Engineer: The target is the tRNA threonylcarbamoyladenosine biosynthesis protein TsaE: MTSLNFTLKNIHQAAQFVLKHAQSNILCFHGQMGAGKTTLIKAIIAQLTGDGAQANSPTFGLVNEYTNENGETLAYHFDLYRIEDEAEALDMGIEEYLYGDKTVFLEWPEKISGLLPDASHYQIDIIDQNERKIGLK

The starting antibody Fv is: VH: QVKLVQSGAEVKKPGASVKVSCKASGYIFAFFDTAWVRQAPGQGLEWIGEIDLILDEINYAQKFQGRATMTADTSTSTVYMELSSLRSEDTAVYYCARDNLLQKGLDVWGQGTTVTVSS VL: DIQMTQSPSSLSASVGDRVTITCQASQDIGRLLNWYQQKPGKAPKLLIYYAKRLQSGVPSRFSGSGSGTDYTFTISSLQPEDIATYYCQQSVSLPWTFGGGTKVEIK

This is the structural model for those sequences.
Amino acid sequence: MTSLNFTLKNIHQAAQFVLKHAQSNILCFHGQMGAGKTTLIKAIIAQLTGDGAQANSPTFGLVNEYTNENGETLAYHFDLYRIEDEAEALDMGIEEYLYGDKTVFLEWPEKISGLLPDASHYQIDIIDQNERKIGLK
Amino acid sequence: QVKLVQSGAEVKKPGASVKVSCKASGYIFAFFDTAWVRQAPGQGLEWIGEIDLILDEINYAQKFQGRATMTADTSTSTVYMELSSLRSEDTAVYYCARDNLLQKGLDVWGQGTTVTVSS
Amino acid sequence: DIQMTQSPSSLSASVGDRVTITCQASQDIGRLLNWYQQKPGKAPKLLIYYAKRLQSGVPSRFSGSGSGTDYTFTISSLQPEDIATYYCQQSVSLPWTFGGGTKVEIK
Repeated sequence: MTSLNFTLKNIHQAAQFVLKHAQSNILCFHGQMGAGKTTLIKAIIAQLTGDGAQANSPTFGLVNEYTNENGETLAYHFDLYRIEDEAEALDMGIEEYLYGDKTVFLEWPEKISGLLPDASHYQIDIIDQNERKIGLK
Repeated sequence: QVKLVQSGAEVKKPGASVKVSCKASGYIFAFFDTAWVRQAPGQGLEWIGEIDLILDEINYAQKFQGRATMTADTSTSTVYMELSSLRSEDTAVYYCARDNLLQKGLDVWGQGTTVTVSS
Repeated sequence: DIQMTQSPSSLSASVGDRVTITCQASQDIGRLLNWYQQKPGKAPKLLIYYAKRLQSGVPSRFSGSGSGTDYTFTISSLQPEDIATYYCQQSVSLPWTFGGGTKVEIK
């Protein structure tokens, strides 16, 4: 299976698809604004934690840290939409996260393509108002 | 709190079938794959297969295709693995394990079920 | 199927020794390699995933490295509680396959 159609009702299937095809702790999500990248990432985090994760205030306004009830970091979520170039990402210390040992979810990864180590890349396409397609990129 | 508890030891004759249960607790059962791994006496680990309840997929190693059957009861958070046409070389400890899909690793294991096949 | 060749099959070392175990895959597995510890009479326990990442609660004396087809597991200072058999396992393609195991004993 190289792609999967989904809606909000069965978004857990898309979350499972991402997890089963992941080959890195860095998961990159491509797609146009409004494709559902953030919604899918939140569904994946909920699946990993059984809804026990807590989001903390972002360190740089571009990152959310998710922790369990014991305060242990489970994942980071970066939305790079507002980044102008790679120098800005370096200034915020993104390499510490990319080479760290925690799961990293990236939206708009093309903003830092020259900085990415090996990562898993996914494409979200809009099919219609309610339906999306998740695929390997 | 995360835990897998398996059914008790079984003694079977060649040609019979065995069905091992694996009950999950402390996590949302359907969100993780459940794998089965066996270990013959003095031997290494052998992956039998796994079941995915979200995508409704079951995968078996080629060696067990046609003999192993995995099923699940979501109301009791229990996975079953049945092995038919038993032979003496099926004597082993059978483990269920949770497949942590992001880590791609079996991060929680049951205590094991000893299946002995003897004439 | 991907063959996993693990060496040595057994070893004996003293407390405090550095212990090294190797695992070779029959093809590139992209660092999708796990290490498990199995103490006598117990189920295996995941120690390391993605070749080098420690599972939560695993002591820092355990480490992993490697890429492509060649992987290494290290115990920097062997402790008495580390008596076990250690297995590598690839998770890039089904069926998942394990190395033959390395039995570690204390002299």

How does it sit?

Analyst: Every structure and outcome here is computed, and none is measured. Numbering is sequential along each chain; binder residues are marked heavy or light, and the rest are TsaE's.

Heavy Ile54 and Leu55 lie against the target helix bearing Gln13 and Gln16, while heavy Asp33, Asp52 and Glu57 form salt bridges with its Lys20. Heavy CDR3 covers Leu19 and Leu48. The light chain meets the loops around Gln23 and Asp101.

Engineer: Does heavy L55V with E57G improve affinity?

Analyst: In CDR2, heavy Leu55 touches Gln13 and Gln16, and heavy Glu57 pairs with Lys20. No, predicted affinity drops sharply. No reliable pose emerges, so lost packing and charge pairing are only a plausible explanation.

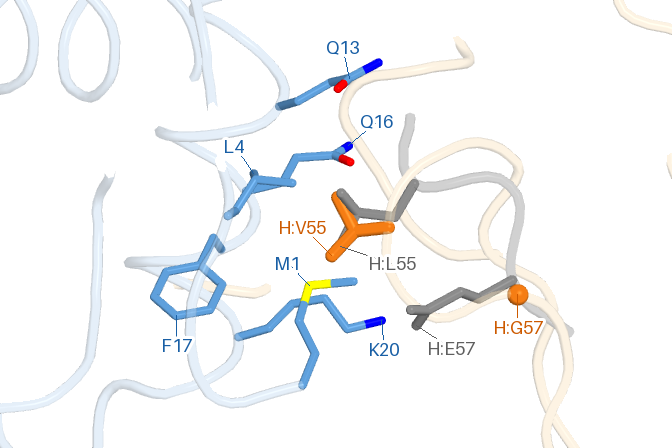
Heavy L55V and E57G near Gln13, Gln16 and Lys20, with old side chains gray, new ones orange and target residues blue. Dashes in these pictures mark polar contacts in a single prediction; the text counts only contacts that most of the models share.

Engineer: Would ordering heavy I28L with light L32Y give me a better binder?

Analyst: In the two CDR1 loops, heavy Ile28 grazes Gly50 and light Leu32 rests on Gln23. No, a worse binder is predicted. Heavy Leu28 has no lasting contact. Light Tyr32 spans Ala22 to Ser24 and adds a hydrogen bond, but heavy CDR3 loses contacts with Leu19, so the larger ring may unsettle its neighbours.

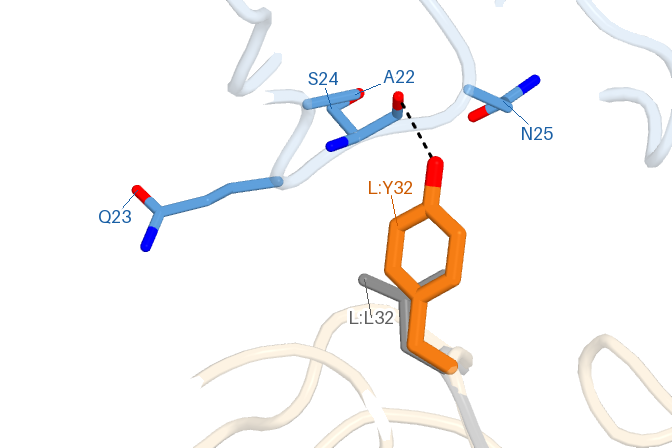
Light L32Y near Ala22, Gln23 and Ser24, with the old binder laid onto the new pose.

Engineer: Does light R31I with Y49W sacrifice binding strength?

Analyst: Light Arg31 in CDR1 pairs with Asp118, and light Tyr49 in the framework brushes Asp101. No, predicted strength improves, making this the running best. The salt bridge goes, light Ile31 only grazes Gln23, and light Trp49 has no stable partner, so the contacts don't explain the gain.

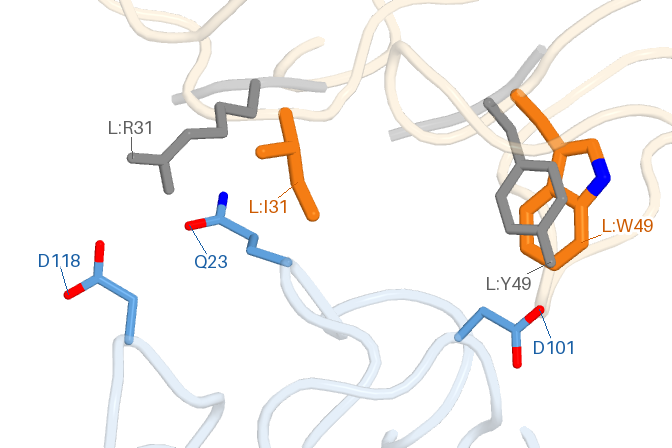
Light R31I and Y49W with Gln23, Asp101 and Asp118.

Engineer: Could you tell me whether heavy F31M with I54R improves affinity?

Analyst: Heavy Phe31 in CDR1 leans on Gln47, and heavy Ile54 covers His12, Gln13 and Gln16. No, computed affinity falls steeply, leaving no trustworthy pose. A long, charged arginine may fit badly against the helix, though either replacement could be responsible.

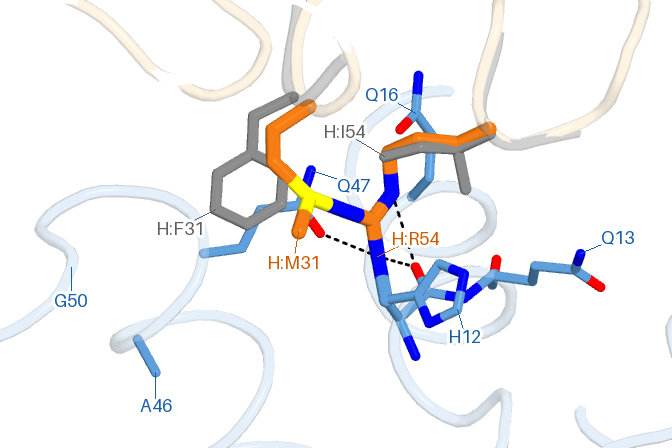
Heavy I54R and F31M with His12, Gln13, Gln16 and Gln47.

Engineer: Would heavy I28M with L55S make a better binder?

Analyst: Heavy Ile28 now rests on Gly50, and heavy Leu55 on Gln13 and Gln16. No, the prediction is a worse binder. The methionine only skims Gly50, and the serine hardly reaches Gln16. Nearby, a hydrogen bond to Gln16 and a salt bridge to Lys20 disappear, suggesting that bulk at heavy 55 supports these polar contacts.

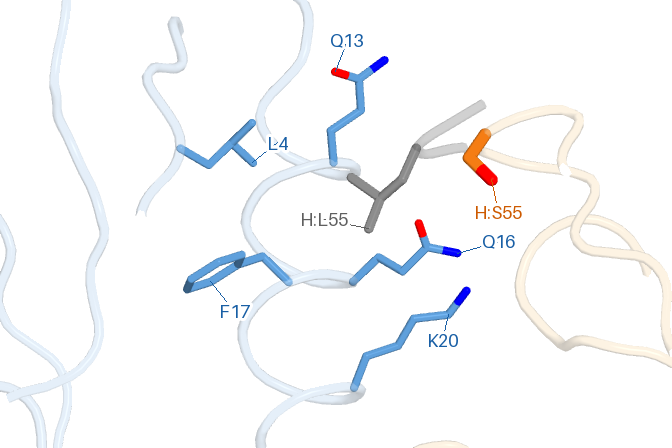
Heavy L55S near Gln13, Gln16 and Lys20.

Engineer: Does heavy L55F with light K52R cost binding strength?

Analyst: Heavy Leu55 still meets Gln13 and Gln16, while light Lys52 in CDR2 has no regular partner. No, modelled strength improves, and both replacements carry forward. Heavy Phe55 keeps both glutamines, and light Arg52 stays free. Other residues gain packing on His12, Gln23 and Asn25, although heavy Glu57 loses its salt bridge. The broad ring may seat better on the helix.

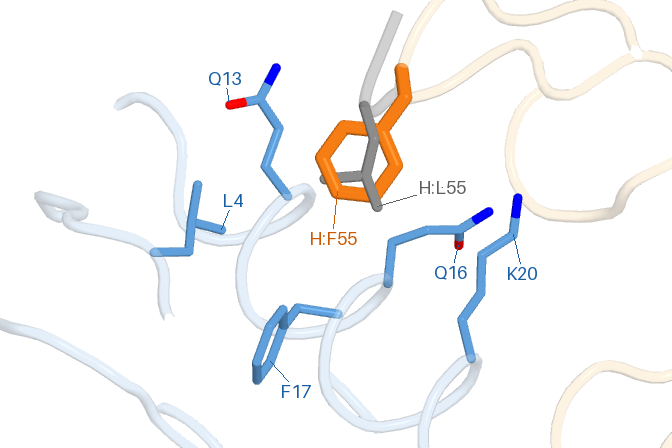
Heavy L55F near Gln13, Gln16 and Phe17.

Engineer: Does affinity improve with heavy F55L and K104I?

Analyst: Heavy Phe55 covers the two glutamines, and heavy Lys104 in CDR3 hydrogen-bonds to the backbone of Leu19 and Lys20. No, predicted affinity drops sharply. Heavy Leu55 keeps the glutamines, but heavy Ile104 loses contact and the pose shifts, bringing like charges together. Isoleucine's side chain cannot donate hydrogen bonds, so an anchor at the helix end is probably lost.

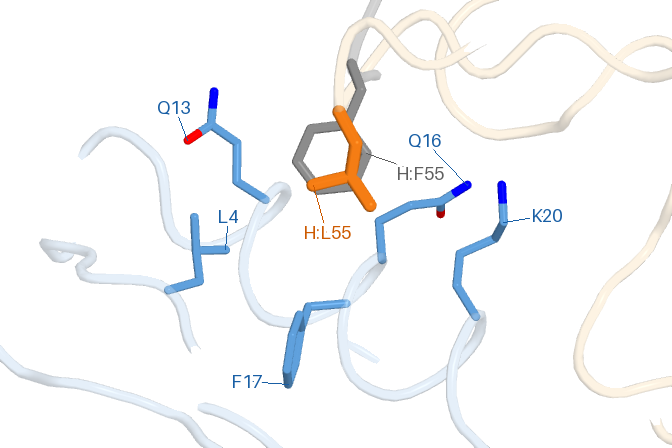
Heavy F55L near Gln13, Gln16 and Phe17.

Engineer: Would I get a better binder from heavy F31Y with light L32P?

Analyst: Heavy Phe31 touches His12 and Gln47, and light Leu32 touches Gln23. Yes, a better binder is predicted, and it becomes the running best. The tyrosine keeps Gln47 and the proline keeps Gln23. Heavy Glu50 gains a salt bridge to Lys20, and heavy Lys104 settles against Lys20 and Ala22. Proline may usefully stiffen its loop, but this round cannot separate the two replacements.

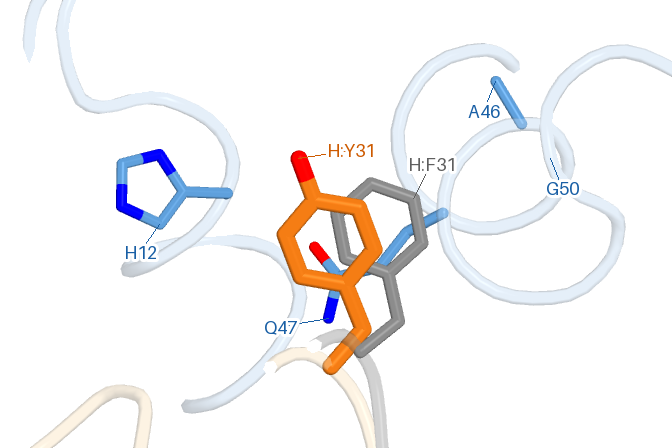
Heavy F31Y near His12 and Gln47.

Engineer: Does light Y50L with R53Q sacrifice strength?

Analyst: In CDR2, light Tyr50 spans Gln23 to Asn25. Light Arg53 touches Asp101 and hydrogen-bonds to Asn25 and the backbone of Tyr99 and Gly100. Yes, a great deal of predicted strength is sacrificed. The leucine loses Gln23, and the glutamine merely rests on Asn25. The smaller pair probably holds the two target loops less well.

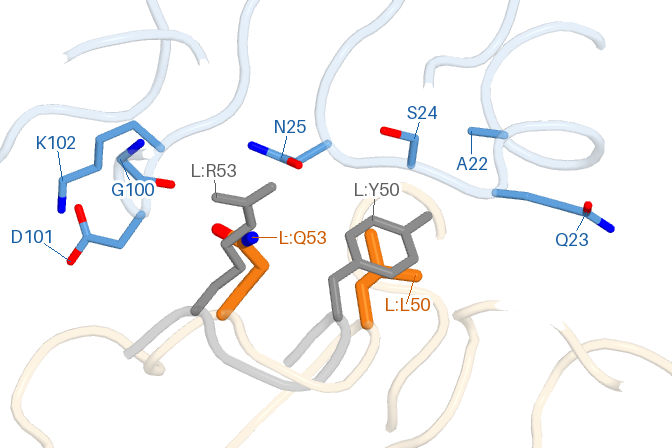
Light R53Q and Y50L with Gln23, Asn25, Gly100 and Asp101.

Engineer: Does heavy I28V with light P32K raise affinity?

Analyst: Heavy Ile28 sits on Gly50, and light Pro32 on Gln23. No, computed affinity drops. Both new residues keep those partners, but heavy Glu50 loses Lys20 and heavy Lys104 loses its packing on Ala22. Both contacts appear in the round that introduces proline, which fits a role for it in shaping the site.

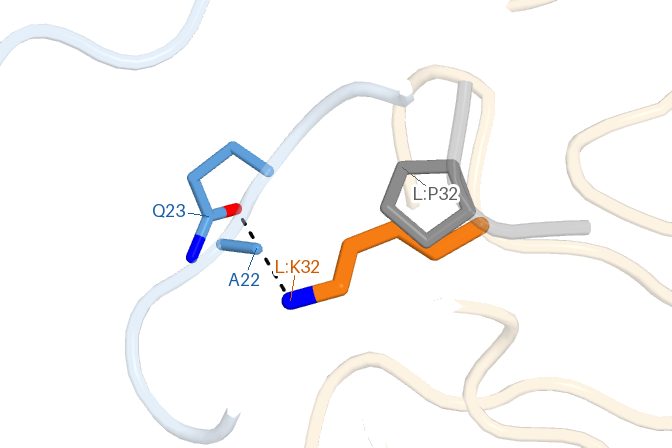
Light P32K near Ala22 and Gln23.

Engineer: Would ordering light R53A with V92R give me a better binder?

Analyst: Light Arg53 has its hydrogen bonds to Asn25, Tyr99 and Gly100, while light Val92 in CDR3 just brushes Gln23. Yes, a better binder is expected, and both replacements stay. Light Ala53 touches Asp101, and light Arg92 lies against Gln23. Light Arg52 gains hydrogen bonds to the backbone of Leu98 and Gly100, so the small alanine may let its neighbour take over that loop.

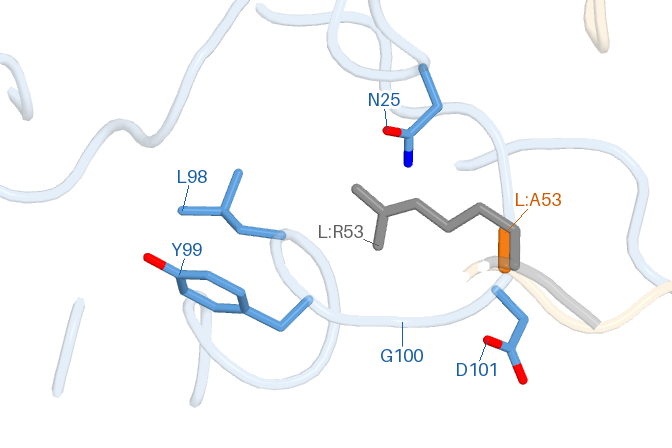
Light R53A near Asn25, Leu98, Gly100 and Asp101.

Engineer: Does heavy Y31K with D52T give up strength?

Analyst: Heavy Tyr31 rests on Gln47. Heavy Asp52 in CDR2 hydrogen-bonds to Gln16 and pairs with Lys20. Yes, predicted strength is lost. Heavy Lys31 still reaches Gln47, but heavy Thr52 offers only a hydrogen bond to Lys20, probably a poor substitute for a negative charge.

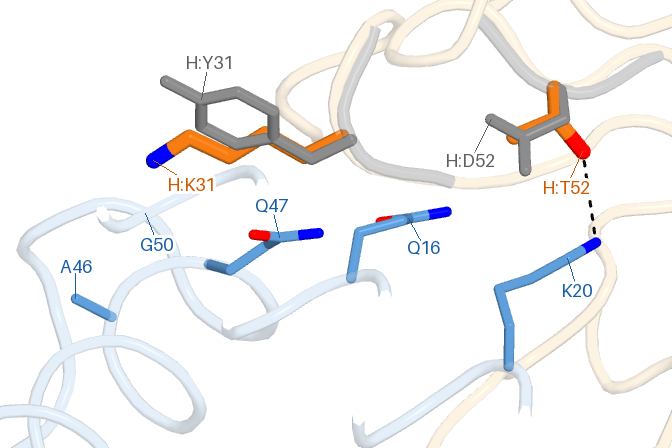
Heavy Y31K and D52T with Gln16, Lys20 and Gln47.

Engineer: Can you tell me whether heavy D52F with I54M improves affinity?

Analyst: Heavy Asp52 holds Gln16 and Lys20, and heavy Ile54 covers His12, Gln13 and Gln16. No, modelled affinity falls steeply. The methionine keeps those partners, while the phenylalanine presses on Gln16 and Lys20 without polar bonds. Heavy Asp33 also loses its hydrogen bond to Gln16. The ring likely disrupts the acidic cluster.

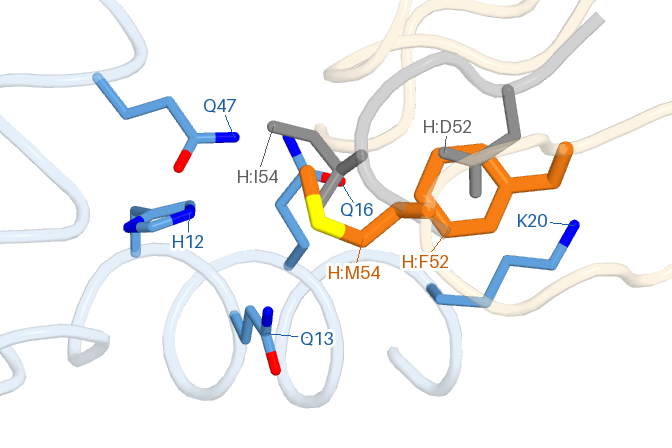
Heavy I54M and D52F with His12, Gln13, Gln16 and Lys20.

Engineer: Would heavy F55L with light P32L be a better binder?

Analyst: Heavy Phe55 now reaches Phe17 as well as Gln13 and Gln16, and light Pro32 meets Gln23. No, it is predicted to be worse. The leucines keep the glutamines, but the Phe17 contact goes and light Arg92 leaves Gln23. Lost aromatic packing and a looser loop could both contribute.

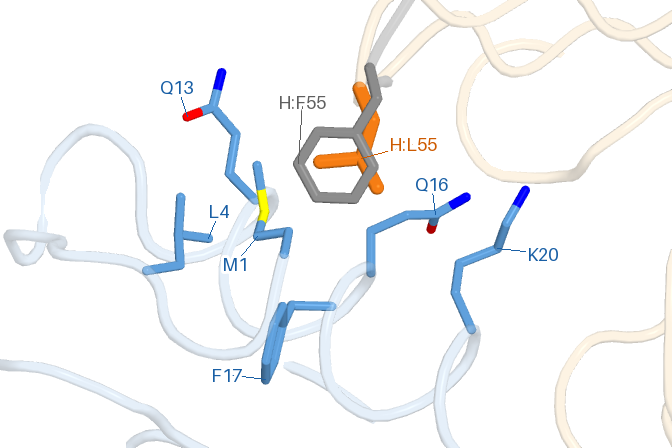
Heavy F55L with Leu4, Gln13, Gln16 and Phe17.

Engineer: Does light I31K with R92V sacrifice strength?

Analyst: Light Ile31 lies on Ser24, and light Arg92 on Gln23. Yes, computed strength is sacrificed. The valine keeps Gln23, and the lysine hydrogen-bonds to Ser24, Asn25 and the backbone of Asp118. However, light Trp49 loses Asn25 and light Arg52 loses Leu98. New surface hydrogen bonds compete with water and may not repay those losses.

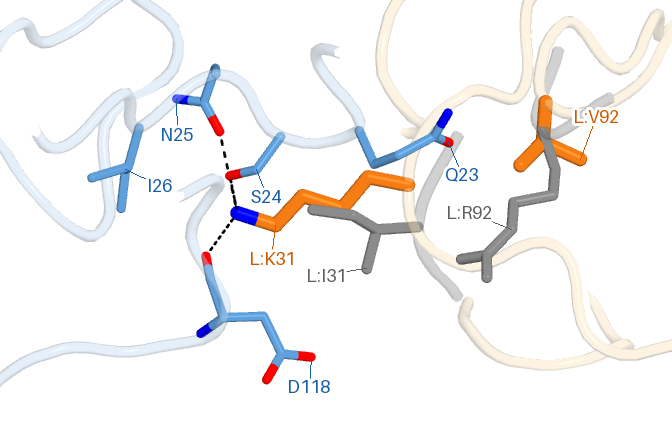
Light I31K and R92V with Gln23, Ser24, Asn25 and Asp118.

Engineer: Does light L54H with R92H improve affinity?

Analyst: Light Leu54 in CDR2 hydrogen-bonds through its backbone to Asp101, and light Arg92 touches Gln23. No, predicted affinity is about steady, so the running best stands. The histidines add hydrogen bonds to Asp101 and Gln23, but heavy Lys104 loses packing on Lys20 and Ala22, perhaps cancelling the gain.

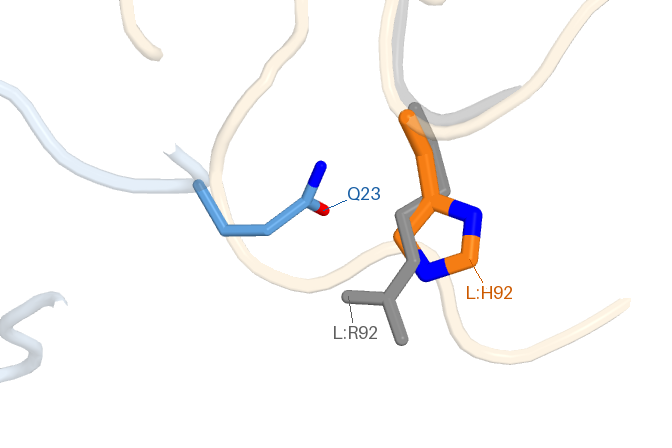
Light R92H beside Gln23.

Engineer: Which design is best overall?

Analyst: The one carrying heavy F31Y and L55F with light R31I, L32P, Y49W, K52R, R53A and V92R. It is predicted to bind far better than the start, with a confidently modelled interface. Its sequence is: VH: QVKLVQSGAEVKKPGASVKVSCKASGYIFAYFDTAWVRQAPGQGLEWIGEIDLIFDEINYAQKFQGRATMTADTSTSTVYMELSSLRSEDTAVYYCARDNLLQKGLDVWGQGTTVTVSS VL: DIQMTQSPSSLSASVGDRVTITCQASQDIGIPLNWYQQKPGKAPKLLIWYARALQSGVPSRFSGSGSGTDYTFTISSLQPEDIATYYCQQSRSLPWTFGGGTKVEIK

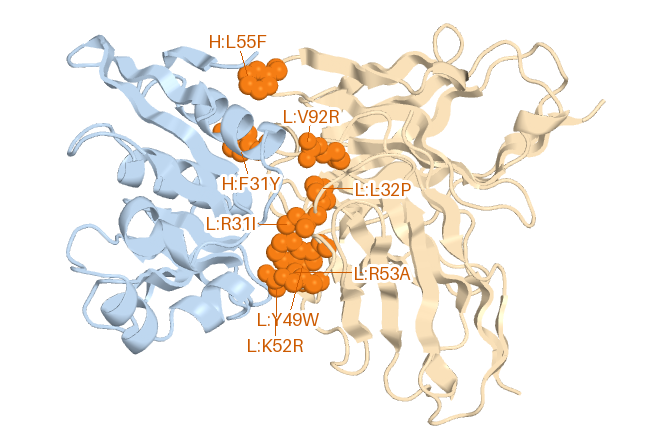
The final complex, with TsaE pale blue, the binder pale orange and side chains that differ from the start as orange spheres.

Engineer: What does this target want from a binder?

Analyst: The replacements come in pairs, so individual preferences are inferences. On the helix, the predictions favor acids at heavy 33, 50 and 52 around Lys20 and Gln16, flanked by isoleucine at heavy 54 and an aromatic ring at heavy 55. Heavy Leu101 and Leu102 cover Leu19, heavy Lys104 donates hydrogen bonds to the backbone at the helix end, and a ring at heavy 31 meets Gln47.

On the loops, they favor light Pro32, Tyr50 and Arg92 around Gln23, with histidine apparently tolerated at light 92. Light Arg52, beside a small light 53, supplies hydrogen bonds to the backbone from Leu98 to Gly100.

They disfavor shrinking heavy 55, charging heavy 54, removing the charge at heavy 52 or 104, and trimming light 50 and 53 together. Nor do they reliably reward extra hydrogen bonds that come at the expense of contacts already in place.